# Reshaping a nanobody against a bacterial DUF480 domain-containing protein

Target, a bacterial DUF480 domain-containing protein: KFAHRFCNTEFGNLQLTEQQRAIICLMLLRGPQTPGELRTRSNRLAEFNNVTEVESALNALISAEHVIKHPREPGKRESRYSHLFADPQSAI

Starting nanobody, numbered sequentially along the chain: QVQLVESGGGLVQAGGSLRLSCAASGRGFYLLLAGWFRQAPGKERDIVAAIFWDYDGPYYADSVKGRFTISRDNAKNTVYLQMNSLKPEDTAVYYCNALYSSEDGGRAYSSWGQGTQVTVSS

This is the structural model for those sequences.
């Protein structure tokens, strides 16, 4: 087994768990999502035993400044979360 | 800024094969993650396969496991999707997405390609 290591620092600025990687993939695909949507859509990219495990992975990504939590919309049970990766082609 | 250009789509008979390419170009970047996504008419875009530069093993949607293979060529900054045993339900526009970092390593960006049509006839 050999993979080309990409982490720019030995301290792992982009060292992500399988759960965190799955969340990033789903957010790149669909934009802002709730934890329930993320769990349902993980589609075997990673195992989440319940929505709480999704929220734990999201909190780690928030601490790493890759994700933000949006205020809960009126009438909704869950907040949406989105990634913080810039989109240079959106030119904002 | 990194530009992504997909190629390799087309029309193919069921059971056939196609190979898609996604070439990333730009100055002073390196890829972190690349993936293939697809959107069939009237449906939401969905994940097909993804590969991280710093980890073993790609991810695949259950519907394509065993038939599709994602791979990369680091020297060319290119990601490939080898699609074998194609079925009519694989008909879709296939998009490449990549997460990349500038050479300074402090900020990451996400880009989409323009998409390439894959049509599988029965």
């Amino acid at each position: 087994k050999f993979a080309h290591r990409f982490c720019n620092t030995e301290f792992g600025n982009l060292q992500l768990t399988e759960q965190q990687r799955a969340i990033i993939c789903l957010m790149l695909l669909r934009g802002p999502q709730t934890p329930g949507e993320l769990r349902t859509r993980s589609n075997r990219l990673a195992e989440f035993n319940n929505v709480t495990e999704v929220e734990s992975a999201l909190n780690a990504l928030i601490s790493a400044e890759h994700v933000i939590k949006h205020p809960r919309e009126p009438g909704k049970r869950e907040s949406r979360y989105s990634h913080l990766f810039a989109d240079p082609q959106s030119a904002i | 800024q990194v530009q992504l250009v997909e190629s390799g789509g087309g029309l193919v008979q069921a059971g056939g094969s196609l190979r898609l390419s996604c070439a990333a170009s730009g100055r002073g970047f390196y890829l972190l993650l690349a993936g293939w996504f697809r959107q069939a008419p009237g449906k939401e875009r969905d994940i097909v396969a993804a590969i991280f530069w710093d980890y073993d093993g790609p991810y695949y949607a259950d519907s394509v496991k065993g038939r599709f293979t994602i791979s990369r060529d680091n020297a060319k900054n290119t990601v490939y999707l080898q699609m074998n045993s194609l079925k009519p339900e694989d008909t879709a526009v296939y998009y490449c997405n990549a997460l990349y970092s500038s050479e300074d390593g402090g900020r990451a960006y996400s880009s989409w390609g323009q998409g390439t049509q894959v049509t599988v006839s029965s």

All structures and effects described here are model predictions, unverified by experiment.

## A108W

Variant A108W was predicted to enhance affinity. With alanine at this CDR3 position, the starting nanobody could not be placed reliably on the target. Trp108 settled against the target's Ile24, His66 and Phe85, while its backbone formed a hydrogen bond with the backbone of target Ala86. A broad indole ring can cover nonpolar and aromatic surface that a methyl group cannot reach, which probably helped anchor the loop. This candidate became the running best.

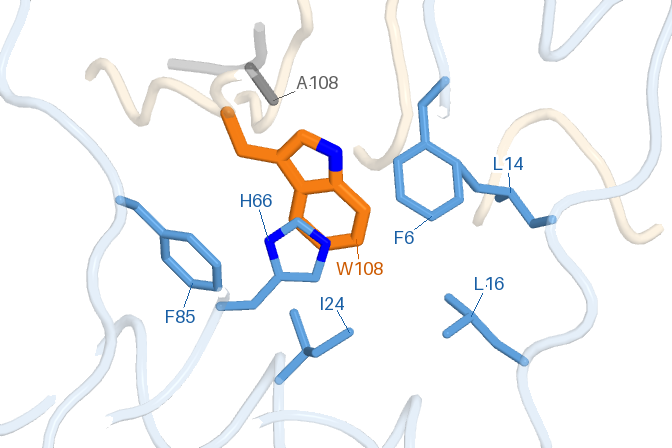
A108W near target Ile24, His66 and Phe85, with the old side chain in gray, the new one in orange and target residues in blue. Here and below, any dashes link polar atoms that lie close in one sampled model; a bond that most other predictions lack is treated as absent in the text.

## L99I

L99I reduced predicted binding relative to the running best. Leu99, in the binder's CDR3, had rested against target Phe85, but with isoleucine the complex no longer had a well-defined arrangement. The two residues are equally large, so shape is the likelier cause: isoleucine branches right beside the backbone, and leucine one carbon farther out.

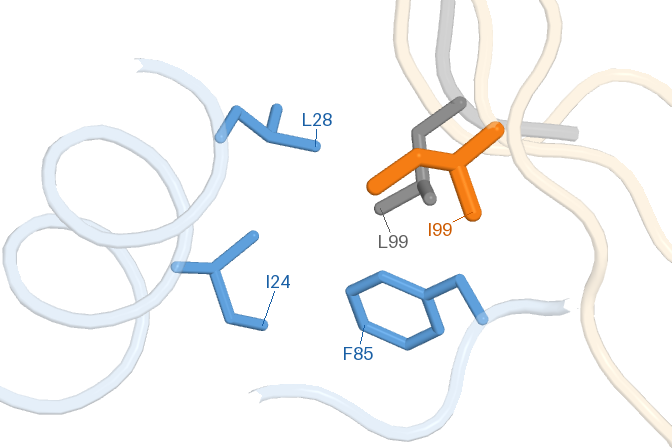
L99I with target Ile24, Leu28 and Phe85.

## L99V

Once L99V was introduced, the modelled interaction weakened. The binder's Val99 kept leucine's contact with target Phe85 and added Leu28. Elsewhere, binder Phe37, Trp53 and Ser110 picked up target Leu28, Phe6 and Phe85, respectively, so the contacts do not explain the decline. Valine shares isoleucine's early branch, which may suit this position poorly. Leu99 stayed.

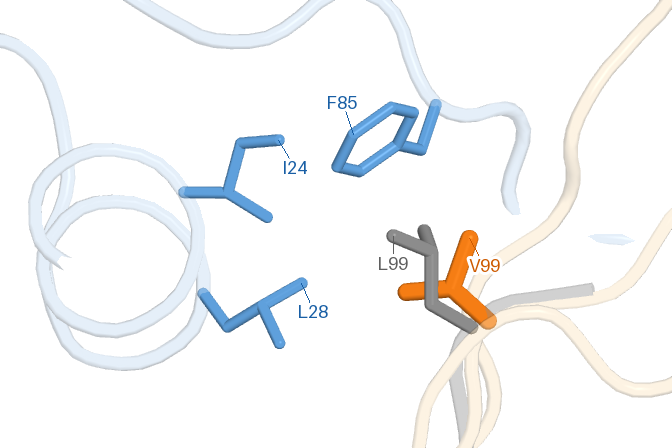
L99V beside target Ile24, Leu28 and Phe85.

## Y30S/G105Q

Y30S/G105Q yielded a binder expected to grip the target less firmly than the running best. In CDR1, Tyr30 had grazed the target's Phe6, Cys7 and Asn8, whereas the shorter serine made no lasting contact. Neither glycine nor glutamine at CDR3 position 105 engaged the target. Binder Leu33 gained contact with target Cys25, while binder Asn97 lost Leu28. Removing the aromatic ring or a flexible glycine could each have been costly, but the pair cannot be separated, and both were dropped.

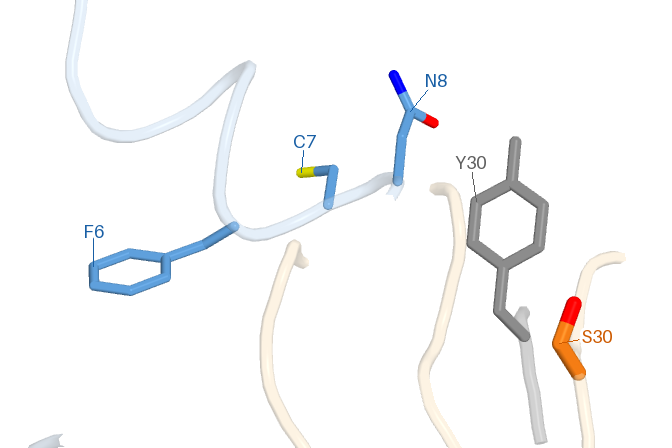
Y30S near target Phe6, Cys7 and Asn8.

## W108A/S110A

With W108A/S110A, the binder was expected to bind far less tightly. Trp108 had lain against target Ile24, His66 and Phe85, and both it and the binder's Ser110 had made backbone hydrogen bonds with Ala86. With the two CDR3 alanines, no dependable binding mode remained. This candidate was simply the starting sequence plus S110A, so losing tryptophan probably mattered, though the serine's share is unknown. The running best kept both residues.

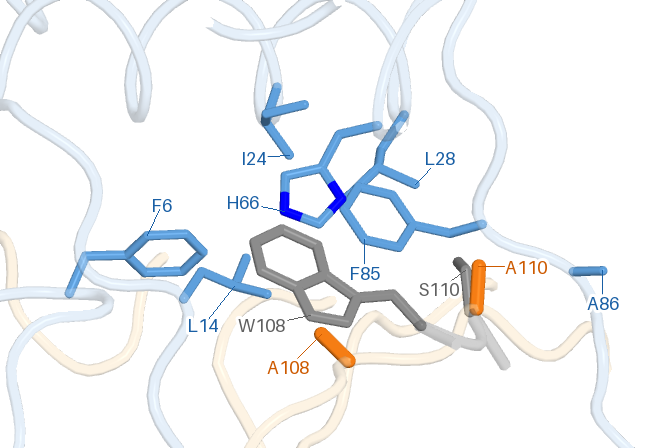
W108A/S110A with target Ile24, Leu28, His66, Phe85 and Ala86.

## Y59M

Computationally, the binder carrying Y59M bound favorably compared with the running best. Tyr59, in CDR2, had hydrogen-bonded to the backbone of target Glu18 and leaned on Arg21, Ala22 and Leu45. Methionine gave up the hydrogen bond but nestled against all these residues.

The nanobody also repositioned. Its Trp108 gained a hydrogen bond to target Glu10 and contact with Phe11, and its Trp112 reached target Leu29. A flexible, nonpolar chain may follow this helical surface more easily than a rigid ring, letting the rest of the binder settle. Y59M joined A108W in the running best.

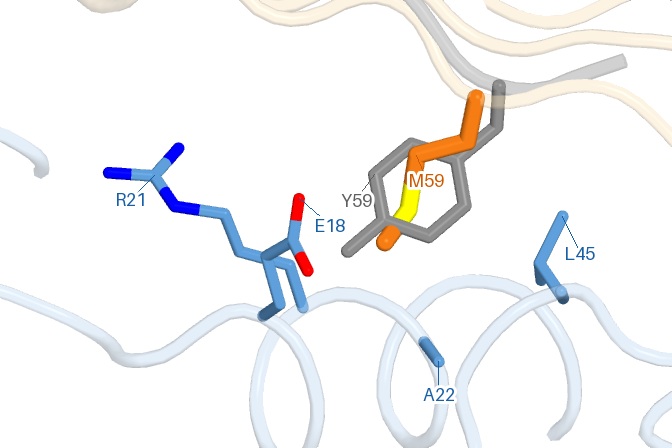
Y59M among target Glu18, Arg21, Ala22 and Leu45.

## S110D

Variant S110D was predicted to lower affinity. Like serine, aspartate at this CDR3 position made a backbone hydrogen bond with target Ala86, and it also pressed against Leu28. A carboxylate is costly to shield from water, so that nonpolar neighbor may have been unwelcome. The framework lost contacts too: the backbone hydrogen bond from binder Arg45 to target Arg30, the salt bridge from binder Asp62 to target Arg44, and the contact of binder Trp112 with target Leu29. Serine was retained.

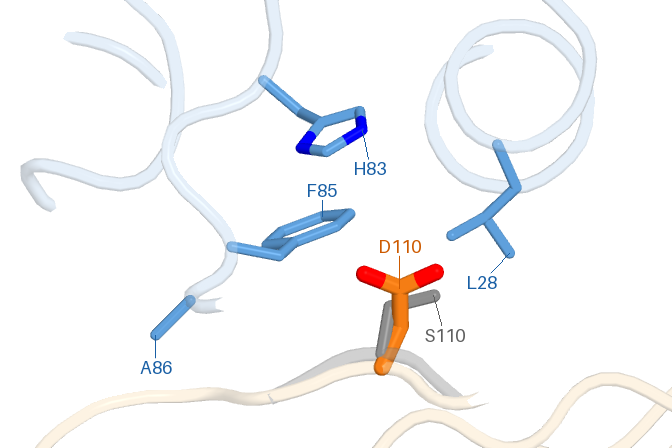
S110D with target Leu28, His83, Phe85 and Ala86.

## L33M/D54P

L33M/D54P improved predicted binding over the running best. In CDR1, Leu33 had brushed target Ile24, Cys25 and Leu28, and methionine brushed only Leu28. In CDR2, Asp54 had contacted target Phe11 and formed a salt bridge with Arg21, while proline had no persistent partner.

The gain may therefore have been indirect. The nanobody moved, bringing its Tyr30 against target Phe6 and its Phe52 against Ile24, while its Tyr55 hydrogen-bonded to the backbone of target Leu16. Binder Trp108 lost its bond to Glu10, and binder Trp112 left Leu29. Proline could have stiffened CDR2 in a useful shape, but neither replacement was tested alone. Both entered the running best.

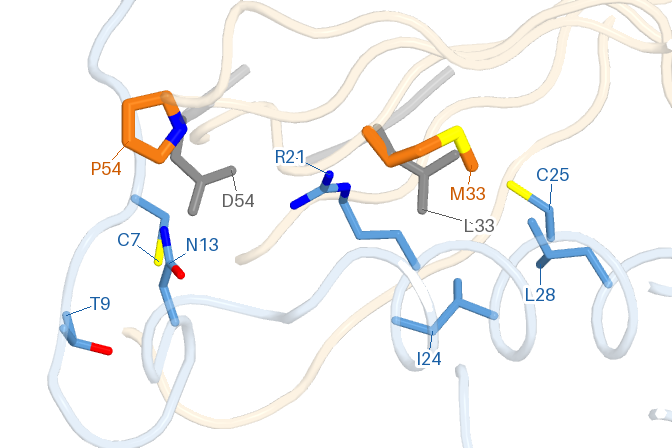
L33M/D54P near target Arg21, Ile24, Cys25 and Leu28.

## S110E

Once S110E was introduced, the computed interaction weakened. The binder's Glu110 kept serine's backbone bond to target Ala86 and extended to Leu28 and Phe85. As the complex readjusted, binder Met33 gained closer contact with target Leu28, and binder Tyr55 no longer rested against Leu16. Both acidic replacements had now fared poorly, suggesting that negative charge is a liability beside this nonpolar patch. The running best was unchanged.

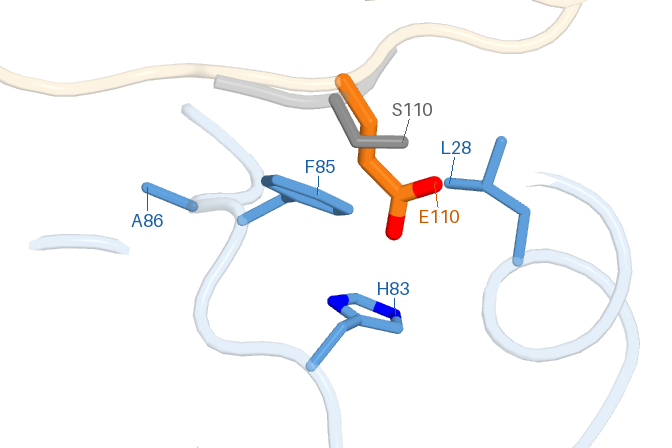
S110E beside target Leu28, His83, Phe85 and Ala86.

## F52W

F52W yielded a binder predicted to grip the target about as firmly as the running best. Phe52, in CDR2, had sat against target Leu16, Arg21, Ile24 and Cys25, and tryptophan kept all but Cys25. In the altered orientation, binder Met59 gained target Glu18, while binder Tyr30 and Tyr55 lost their packing with Phe6 and Leu16. The site apparently accepted a larger ring without rewarding it, and phenylalanine stayed.

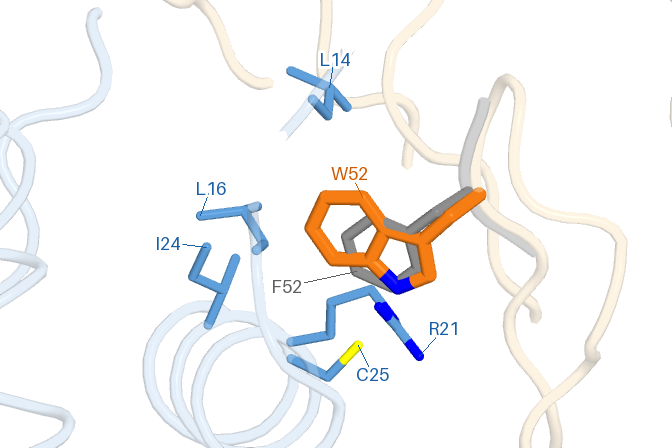
F52W among target Leu16, Arg21, Ile24 and Cys25.

## L31W

With L31W, the binder was expected to bind about as tightly. Leu31, in CDR1, had only skimmed target Cys7, and tryptophan found no stable contact. A large hydrophobic side chain offers little without a surface to cover. The replacement was not kept.

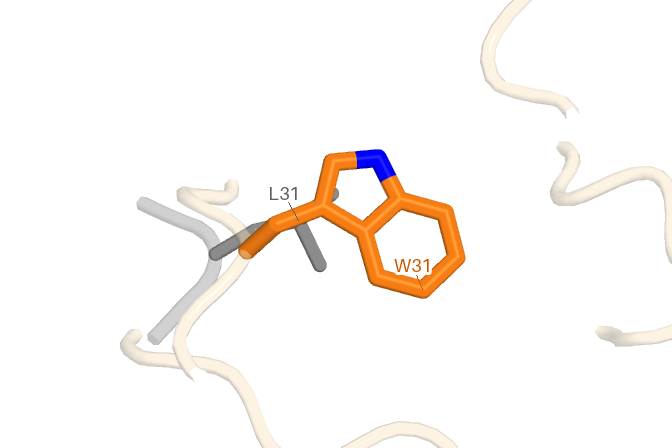
L31W, with no target residue near enough to be drawn.

## Y55M/Y109L

Computationally, the binder carrying Y55M/Y109L bound comparably to the running best. Tyr55, in CDR2, had touched target Leu16 and Arg21 and hydrogen-bonded to the Leu16 backbone, and methionine lost all of this. In CDR3, leucine preserved Tyr109's contacts with target Ala86 and Pro88. The binder shifted, its Tyr30 leaving target Phe6 and its Arg107 leaving Ala86. Neither tyrosine seemed essential, although opposing effects could have cancelled. Both remained in the running best.

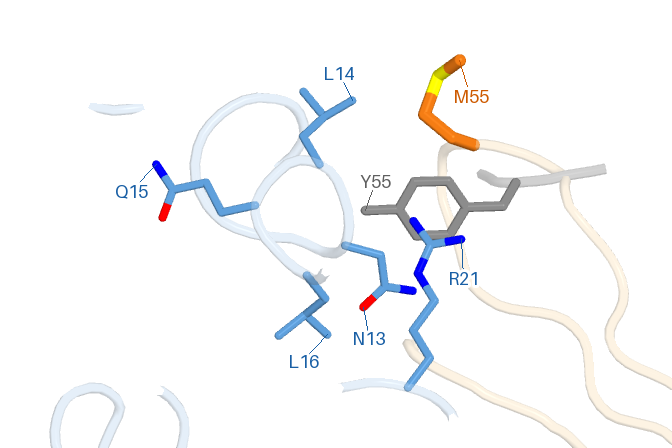
Y55M near target Gln15, Leu16 and Arg21.

## R27E

Variant R27E was predicted to preserve affinity. Neither arginine nor glutamate at this CDR1 position held on to the target, which probably explains why reversing the charge mattered so little. Binder Tyr55 lost its packing with target Leu16, and binder Asp62 its salt bridge with Arg44, at no evident cost. Arg27 stayed.

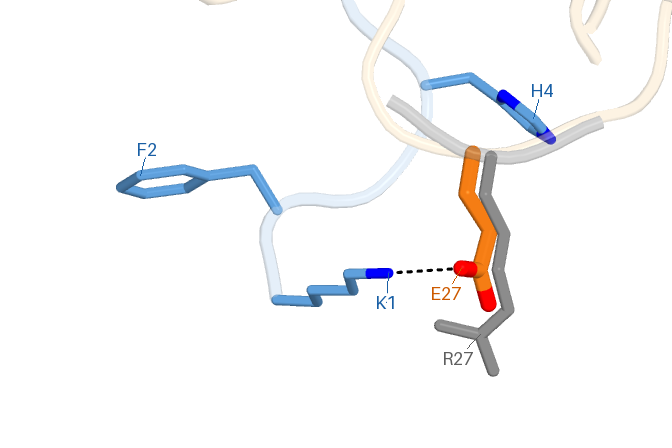
R27E with target Lys1, Phe2 and His4.

## W108A

W108A did essentially nothing to predicted binding relative to the running best. The binder's Trp108 had contacted target His66 and Phe85, and alanine retained Phe85 along with the backbone bond to Ala86. The nanobody reoriented, and its Tyr30 lost target Phe6.

Alanine here had previously left the complex unresolved. With Met33, Pro54 and Met59 now present, the binder perhaps had enough support elsewhere to manage without the indole. A residue's value can depend on the rest of the sequence. With nothing gained, tryptophan was kept.

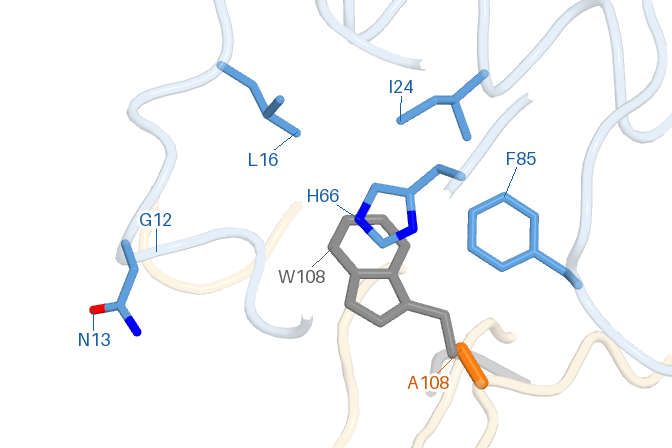
W108A near target Ile24, His66 and Phe85.

## S110K

Once S110K was introduced, the modelled interaction persisted at about the same strength. The binder's Lys110 maintained the backbone bond to target Ala86 and lay along Leu28, His83 and Phe85. Binder Trp108 regained target Ile24, while binder Tyr30 lost Phe6. Lysine can lay its hydrocarbon stem on a nonpolar surface and leave its charge in water. Its tolerance suggests that the acids suffered more from their negative charge than from their size. Serine remained.

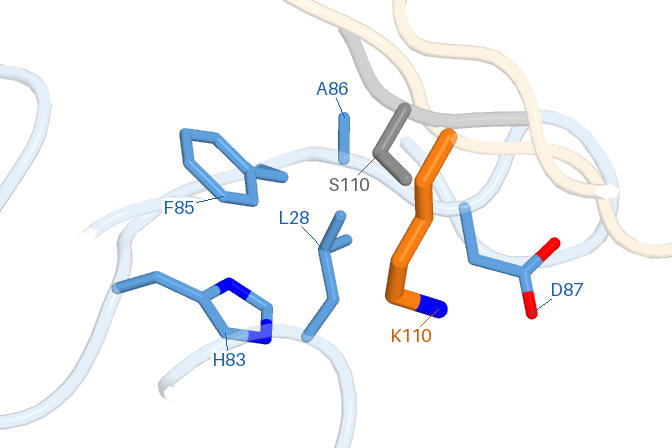
S110K with target Leu28, His83, Phe85, Ala86 and Asp87.

## L32M

L32M yielded a binder expected to grip the target more firmly than the running best. Leu32, in CDR1, had made only glancing contact with target Cys7. Methionine instead reached His66 and Phe85, the patch already engaged by the binder's Trp108. Its longer, unbranched chain and polarizable sulfur suit aromatic neighbors, which plausibly explains the gain. L32M was carried into the running best.

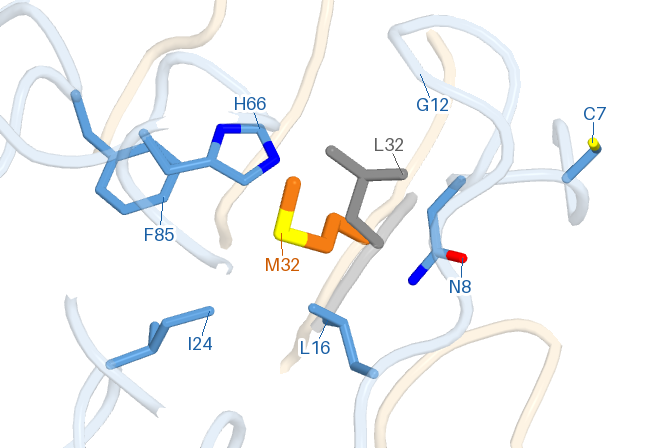
L32M with target Cys7, Ile24, His66 and Phe85.

## W108I

With W108I, the binder was expected to bind about as tightly. Its Trp108 had contacted target Phe11, His66 and Phe85, whereas isoleucine kept just Phe85 and the backbone bond to Ala86. The complex rearranged: binder Met32 traded target His66 and Phe85 for Phe11, binder Met33 settled against Leu28, and binder Arg45 formed a backbone hydrogen bond to Arg30. These new contacts may have offset the losses. Tryptophan stayed.

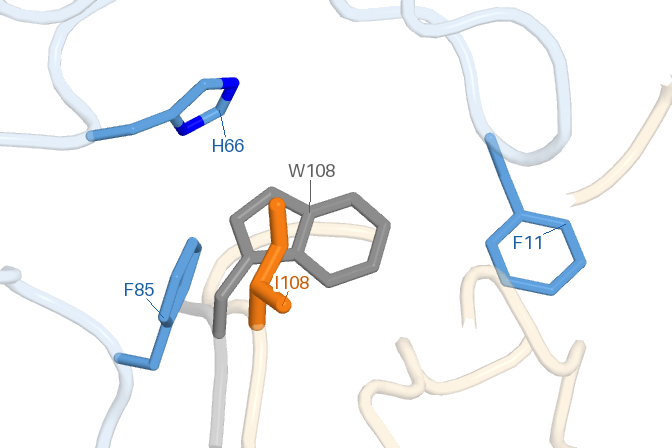
W108I beside target Phe11, His66 and Phe85.

## The resulting nanobody

The best design overall carried L32M/L33M/D54P/Y59M/A108W. It was predicted to bind far better than the start, with a confidently modelled interface.

Final sequence: QVQLVESGGGLVQAGGSLRLSCAASGRGFYLMMAGWFRQAPGKERDIVAAIFWPYDGPMYADSVKGRFTISRDNAKNTVYLQMNSLKPEDTAVYYCNALYSSEDGGRWYSSWGQGTQVTVSS

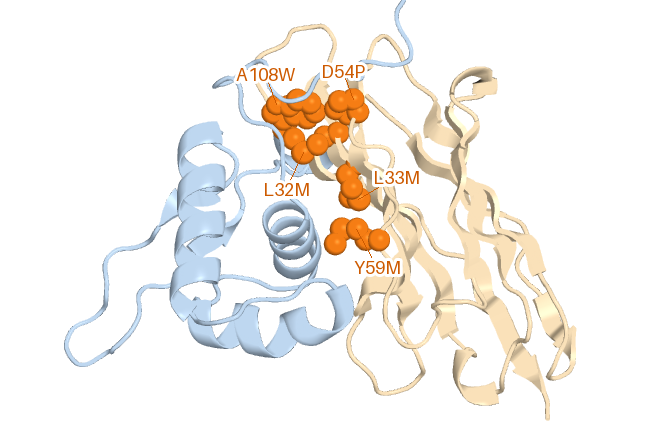
The final complex, with the target in pale blue, the binder in pale orange and side chains that differ from the start as orange spheres.

## What this target wants from a binder

The predictions favor nonpolar coverage around target Phe85, His66 and Leu28, supplied by the binder's Met32, Leu99 and Trp108. Methionine outperformed leucine at 32, and leucine outperformed both isoleucine and valine at 99. Tryptophan at 108 helped establish the interface, though smaller nonpolar residues later sufficed. Binder positions 108 and 110 hydrogen-bonded to target Ala86 through the backbone, with serine or lysine acceptable at 110. Between them, Tyr109 covered target Ala86, Pro88 and Ala91.

On the target's helical face, the predictions favor an aromatic ring at binder position 52, against Leu16, Arg21, Ile24 and Cys25, and flexible methionine at 59, against Arg21, Ala22 and Leu45. Met33 and Pro54 are supported only as a pair. The binder's framework completed the interface, with Phe37, Arg45, Ile47 and Trp112 covering target Cys25, Leu28, Leu29 and Leu45 between them, and Glu44 forming a salt bridge with target Arg30.

The predictions argue against acidic residues at binder position 110, side chains that branch beside the backbone at 99, and the Y30S/G105Q combination. Extra bulk at 31 or 52 and charge reversal at 27 brought no expected benefit.